Designing a minibinder against a bacterial cupin

Target sequence: MDNRSHREFHPVDPDDGWQVPSGYPDGIQQKVLAGGLDEGGRRGLRTRLLRFDPGSFTTRPFVHDYWEEVVLVSGDLEVGGQPFTPLTYACRPPGVAHGPFRSVGGCVLFEVHYFGPGEGDPA

Starting binder: RPDRELSPRDLARALRDSGDPRSQAIAREVMRDNAEVVRLRAAGGPAYERSLRDFARALDDLIDQYDYNQR

Structure prediction before any mutation:
């Protein structure tokens, strides 16, 4: 069951609740802040942090069937070889390939994932 | 093994375990430069910026050597 109950300002624990997402290299971890996605059912709303350890990279571009909005909150990130620093924002419709990624110094991304209106069950 | 992307740590381990002195030296350099970035991150400044450039170069060398070894 997705948890989107009210949670007022609280510190994000830097040590607890981080997991390597399926298919990602060990140096890239997520912490889900709220919600979750059911990609098979094409429904849900997920808010997460994505953290790269220093030197982490991916070799292939990502593509997925959900919308992604992302802010580079801290550190550095290369996308397709182009460097970016905070604050930098991207909005990616479904099917848009993005990456590959590298963070030499490490970074934190704030991400929101969702399906458009009428996809799967309305929330 | 689960199907996943290889990390820099996975690549460095492969080079270290290759038995090839050049590959092993690159793996050690990557680990050293990684540690330097981590050590300097909180302070920032010119020394940190230099450590990023050095580590980026070492990471490029790591990937190049790994790819060469796969031939």
């Amino acid at each position: 069951m997705d948890n989107r109950s009210h949670r007022e300002f609280h510190p994000v624990d830097p040590d607890d609740g981080w997991q390597v997402p399926s298919g990602y290299p060990d140096g890239i971890q997520q912490k889900v802040l709220a919600g979750g996605l059911d990609e098979g059912g094409r429904r849900g709303l997920r808010t997460r942090l994505l953290r790269f350890d220093p030197g982490s990279f991916t070799t292939r571009p990502f593509v997925h069937d959900y919308w992604e909005e992302v802010v580079l909150v801290s550190g550095d990130l290369e996308v397709g070889g182009q460097p970016f620093t905070p604050l930098t924002y991207a909005c990616r419709p479904p099917g848009v390939a993005h990456g590959p990624f590298r963070s030499v110094g490490g970074c934190v991304l704030f991400e929101v994932h969702y399906f458009g209106p009428g996809e799967g069950d309305p929330a | 093994r689960p199907d996943r992307e290889l990390s820099p740590r996975d690549l460095a381990r492969a080079l270290r375990d290759s038995g090839d002195p050049r590959s092993q030296a690159i793996a050690r350099e990557v680990m050293r430069d990684n540690a330097e970035v981590v050590r300097l991150r909180a302070a920032g400044g010119p020394a940190y910026e230099r450590s990023l450039r050095d580590f980026a170069r070492a990471l490029d060398d790591l990937i190049d050597q790994y790819d060469y070894n796969q031939r």

Nothing here comes from a binding experiment: structures and outcomes alike are predictions.

Round 1. Problem: What does E5Q, in the binder's opening loop, do? Solution: It is expected to reduce affinity greatly relative to the starting design. Glutamine keeps the hydrogen bonds to target T59 and gains contact with target R60, but stops packing against target P25, T58 and T59. Losing that fit, or the negative charge, may be costly in this setting.

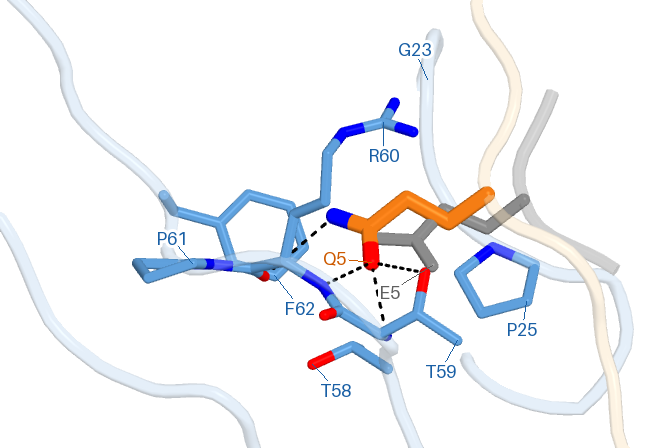
E5Q beside target P25, T58, T59 and R60, with the old side chain gray, the new one orange and target residues blue. Only one of the repeated predictions is pictured each time, with dashes for its possible hydrogen bonds; only those that persist from model to model count as bonds in the text.

Round 2. Problem: How does N34R, in helix 2, compare with the starting design? Solution: This mutation is expected to enhance affinity and becomes the running best. Asparagine only grazes target P54, whereas arginine lies against it and hydrogen-bonds to its backbone. The longer side chain probably helps by reaching this target loop.

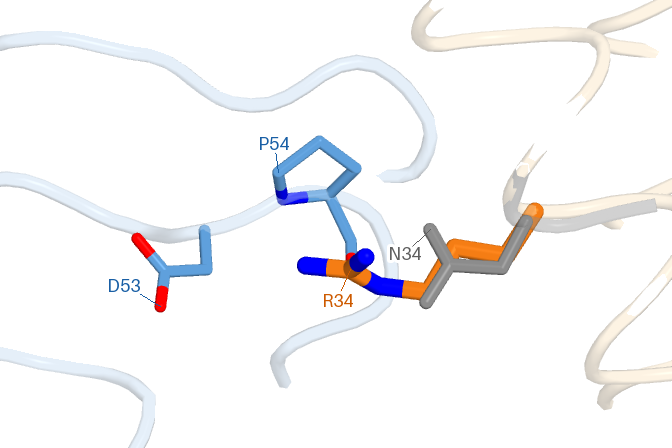
N34R with target D53 and P54.

Round 3. Problem: What follows from R4L/L6E/F55W/L59E? Solution: A large reduction in affinity is expected, and the set is dropped. No reliable binding pose emerges. Beforehand, binder R4 forms a salt bridge with target D26, while binder F55 and L59 both rest on target G55. A charge at the hydrophobic position 59 could be unfavorable, but no single mutation can be blamed.

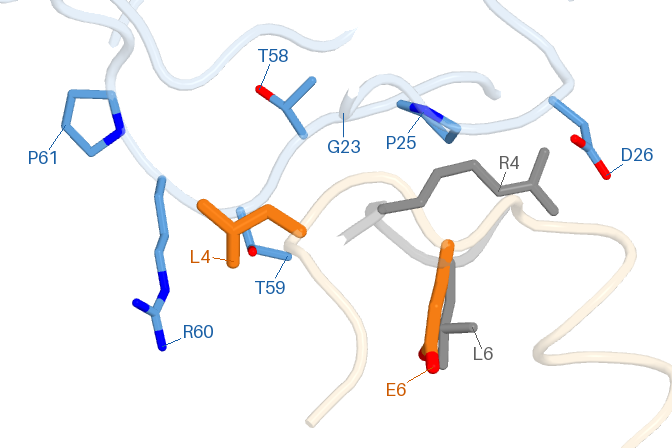
R4L and L6E laid onto the earlier design's pose, near target P25, D26 and T59.

Round 4. Problem: How does D3G/S23D/A42R/L52A fare? Solution: Affinity is expected to stay about level, so the running best stands. Binder positions 23 and 42 have no lasting contact with the target, and position 3 only skims target G23. Alanine at 52 gives up most of leucine's packing against target V104, suggesting that this contact is dispensable.

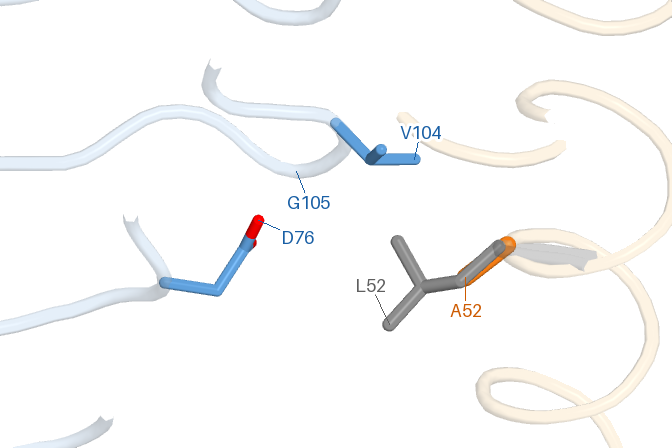
L52A with target D76, V104 and G105.

Round 5. Problem: What is the effect of L6P, in the opening loop? Solution: Little change in affinity is expected, and leucine stays. Both residues merely brush target P25 and F57. Proline restricts the backbone, which the loop appears to tolerate here.

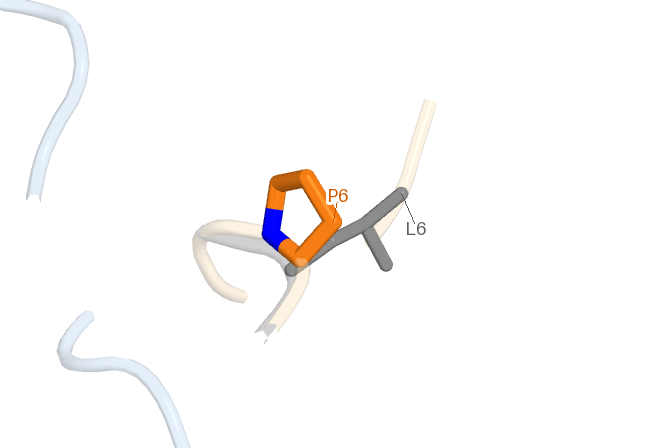
L6P, with no target residue near enough to be drawn.

Round 6. Problem: What happens with D3N/A56G/L59I/I63Y? Solution: Together they are expected to reduce affinity sharply and are discarded. Binder G56 exchanges packing on target V104 for a backbone hydrogen bond to target R102. Binder I59 adds contact with target F57, Y63 keeps it, and R9 gains a salt bridge to target D26. These contacts do not explain the loss, though glycine can destabilize a helix.

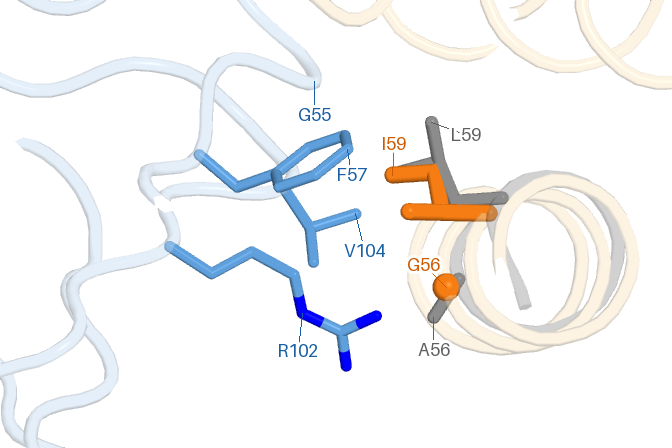
L59I and A56G with target G55, F57, R102 and V104.

Round 7. Problem: What does D60E, in helix 3, change? Solution: It is expected to reduce affinity, so aspartate remains. Binder D60 forms a salt bridge with target R102, which glutamate hardly reaches. The charge is the same, so the extra carbon probably puts the carboxylate out of position.

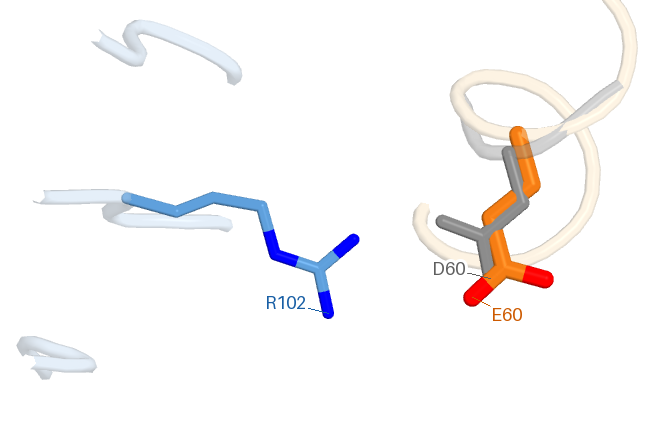
D60E with target R102.

Round 8. Problem: How does R41Q, in helix 2, perform? Solution: Expected affinity is much the same, and the mutation is not kept. Glutamine preserves arginine's hydrogen bond to the backbone of target G105, an interaction that needs no positive charge. Elsewhere, binder R9 pairs with target D26.

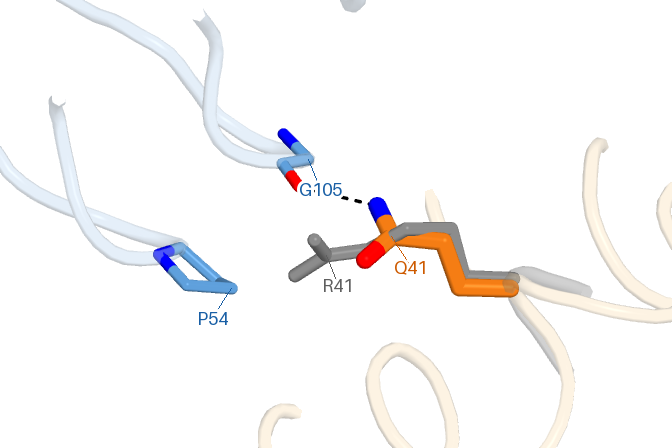
R41Q with target P54 and G105.

Round 9. Problem: What comes of D3I, near the binder's N-terminus? Solution: No real shift in affinity is expected, and the running best holds. Aspartate grazes target G23, while isoleucine finds no stable partner. The hydrophobic side chain apparently has nothing to pack against.

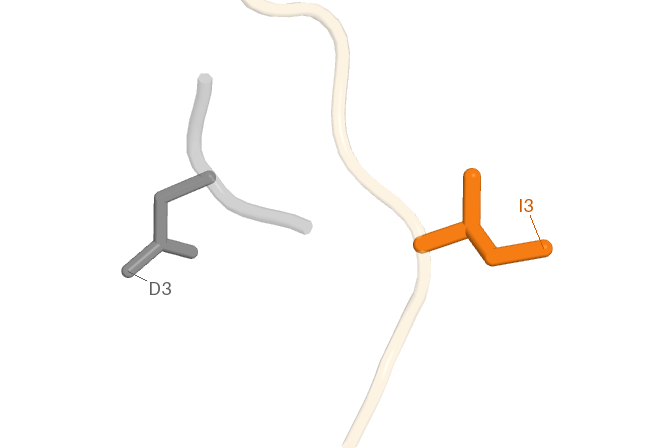
D3I with the old binder laid onto the new pose and no target residue close enough to draw.

Round 10. Problem: What about R4T, one position along? Solution: It is expected to leave affinity essentially unchanged and is not adopted. Arginine packs against target Y24 and P25 and pairs with target D26, whereas threonine only brushes target G23 and Y24. That salt bridge seems to add little, perhaps because water competes for exposed charges.

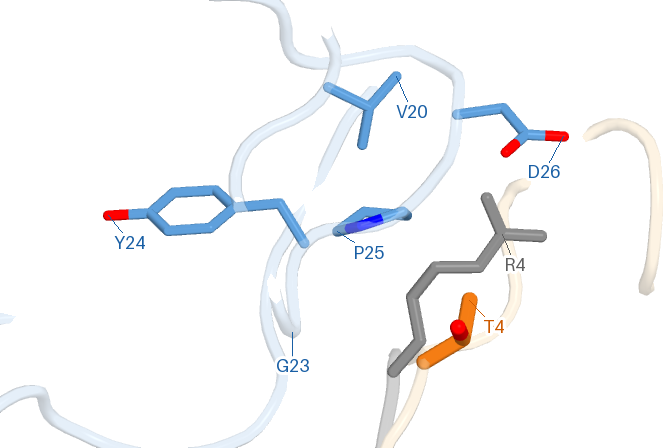
R4T with target G23, Y24, P25 and D26.

Round 11. Problem: How does R41Y/F55L/A56K/I63M compare with the running best? Solution: Affinity is expected to fall steeply, and the set is rejected. Binder Y41 loses the hydrogen bond to target G105, and L55 keeps target V104 but loses P54 and G55. Binder V37 replaces R34 in packing against target P54, while K56 and M63 retain their positions' partners. A looser hold on the target's P54 and G105 loops may contribute, but no mutation is isolated.

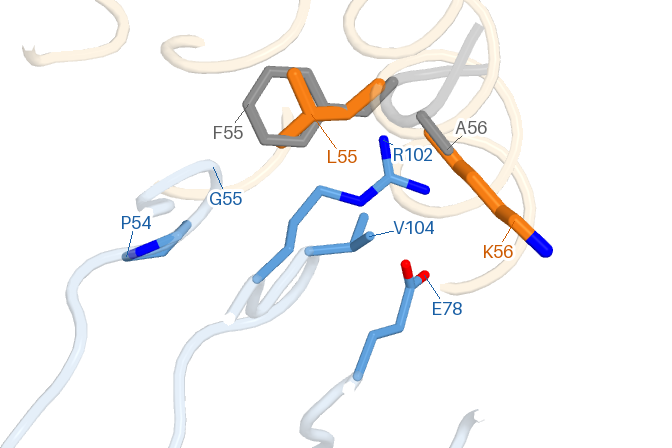
F55L and A56K with target P54, G55, R102 and V104.

Round 12. Problem: What results from D3E? Solution: Expected affinity barely moves, so aspartate stays. Glutamate keeps the charge but loses the faint contact with target G23. As in round 9, binder position 3 looks peripheral.

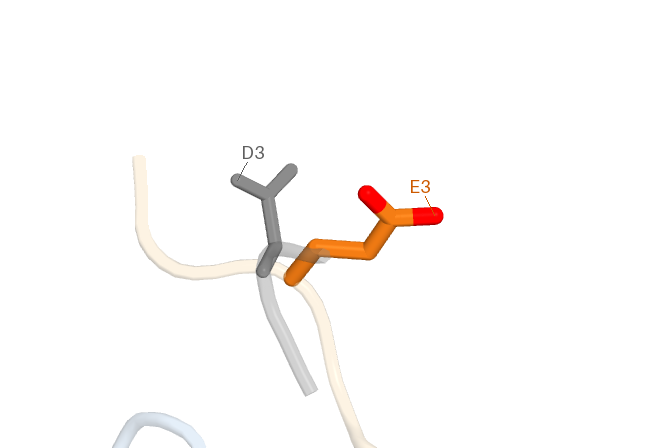
D3E, with no target residue within drawing range.

Round 13. Problem: How does E5N/D10K/R41Y/F55L turn out? Solution: The combination is expected to reduce affinity greatly and is set aside. Binder N5 still bonds to the backbone of target T59 and R60 but loses the T59 side chain. Binder K10 removes a like-charge pairing with target D26, and binder L59 and L62 gain packing on target F57. The losses around target P54 and G105 recur from round 11, so the shared R41Y/F55L pair is a suspect, though unproven.

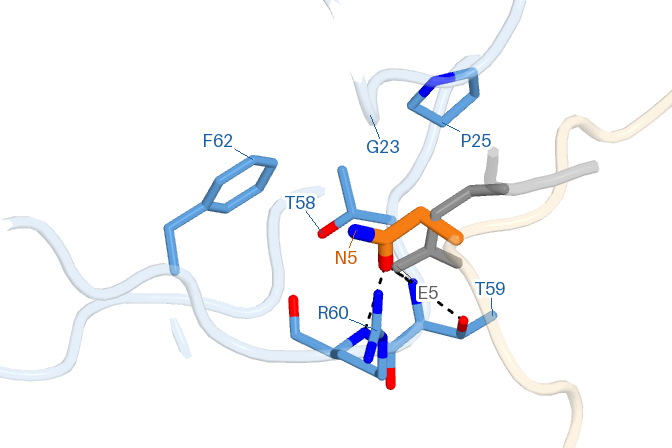
E5N with target P25, T58, T59 and R60.

Round 14. Problem: What does L11Y, in helix 1, do? Solution: Enhanced affinity is expected, and it joins N34R in the running best. Both leucine and tyrosine pack against target F57, so no new partner explains the gain. An aromatic ring may simply fit the phenylalanine better.

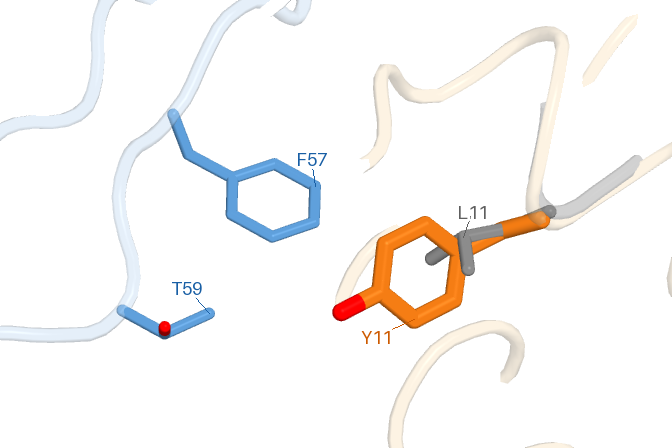
L11Y with target F57 and T59.

Round 15. Problem: What is the outcome of R4Y/L6K/S7M/D60W? Solution: A severe reduction in affinity is expected, and none is carried forward. The variant has no dependable pose. It removes the acidic partner of target R102 and the basic partner of target D26. Rounds 7 and 10 make the first loss the likelier concern, although the mutations at 6 and 7 could also matter.

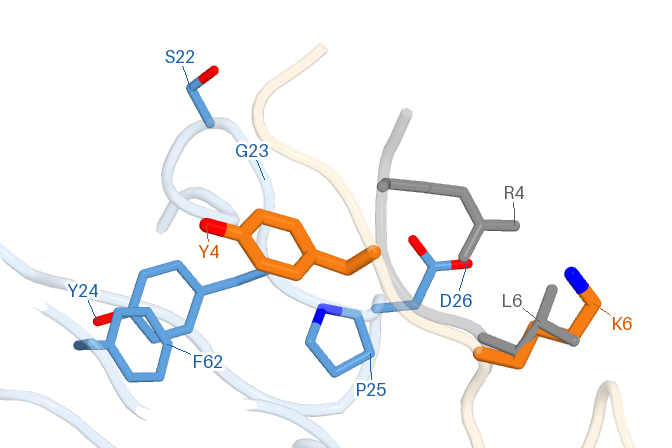
R4Y and L6K laid onto the earlier design's pose, near target G23, Y24, P25 and D26.

Round 16. Problem: What effect does A56N, in helix 3, have? Solution: Affinity is expected to hold roughly steady, and alanine is retained. Asparagine still packs against target V104 and adds a hydrogen bond to target R102, which binder L59 now also touches. The cost of stripping water from the amide may offset the new bond.

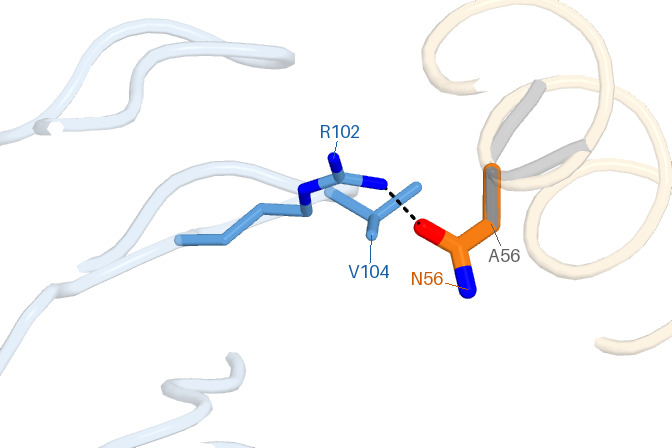
A56N with target R102 and V104.

Round 17. Problem: How does E5Q/S7G/P8A/L62F fare? Solution: The set is expected to enhance affinity, and all four enter the running best. Binder F62 gains packing on target F57, while A8 keeps that contact but releases target G55 and S56. Binder Q5 trades packing on target P25, T58 and T59 for the target's R60 and F62. Binder R9 now meets target D26, and Y11 reaches target T59. E5Q alone was unfavorable in round 1, so its effect seems to depend on its surroundings. The added aromatic contact or a more flexible loop may help, but neither is tested separately.

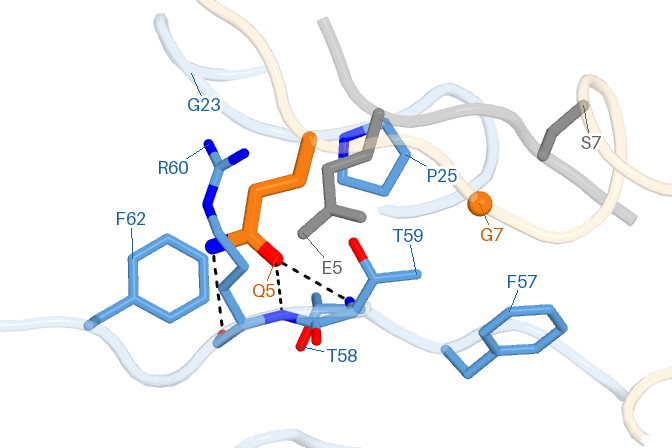
E5Q and S7G with target G23, P25, F57, T59, R60 and F62.

Round 18. Problem: What does F55L do by itself? Solution: It is expected to make little difference to affinity, and phenylalanine stays. Leucine keeps target V104 but loses P54 and G55. Possibly in compensation, binder R34 forms a salt bridge with target D53, V37 packs against target P54, and L59 touches target R102. This suggests F55L alone does not account for rounds 11 and 13, though the background differs.

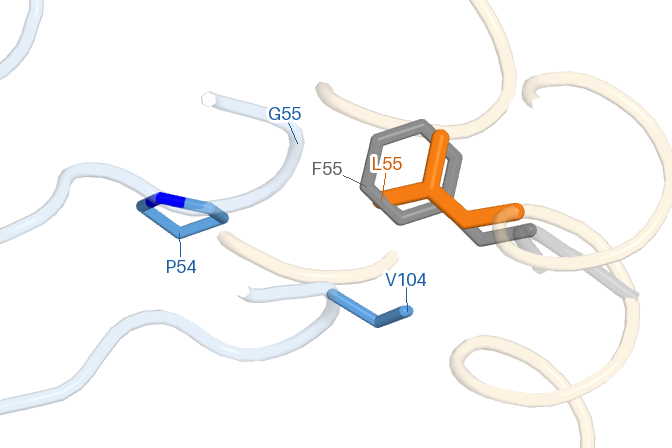
F55L with target P54, G55 and V104.

The best design overall comes from round 17 and carries E5Q/S7G/P8A/L11Y/N34R/L62F. Its interface is confidently modelled, and its expected affinity is far above that of the starting design.

Final binder: RPDRQLGARDYARALRDSGDPRSQAIAREVMRDRAEVVRLRAAGGPAYERSLRDFARALDDFIDQYDYNQR

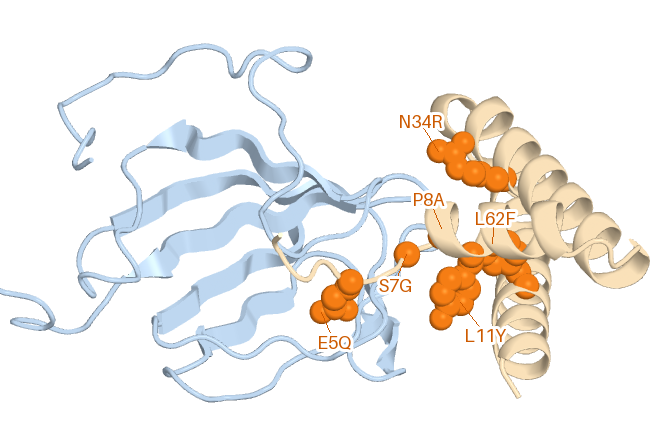
The final complex, with the target pale blue, the binder pale orange and side chains that differ from the start as orange spheres.

The predictions favor a binder that surrounds target F57 with hydrophobic side chains, here A8, Y11, F62 and I63, with tyrosine preferred to leucine at 11. They favor arginine at binder position 34, reaching the backbone of target P54, and aspartate at 60, paired with target R102. Binder F55 and L59 cover target G55 and V104, and leucine can serve at 55. Binder position 5 hydrogen-bonds to the backbone of target T59 and R60, with glutamine favored only in the context of round 17. At binder position 41, arginine and glutamine do equally well, while positions 3, 4, 6 and 52 each tolerate some change.

The predictions argue against lengthening binder D60 or introducing E5Q alone into the starting design. Tyrosine at 41, glycine or lysine at 56 and glutamate at 59 also call for caution, though each appears only within an unfavorable combination.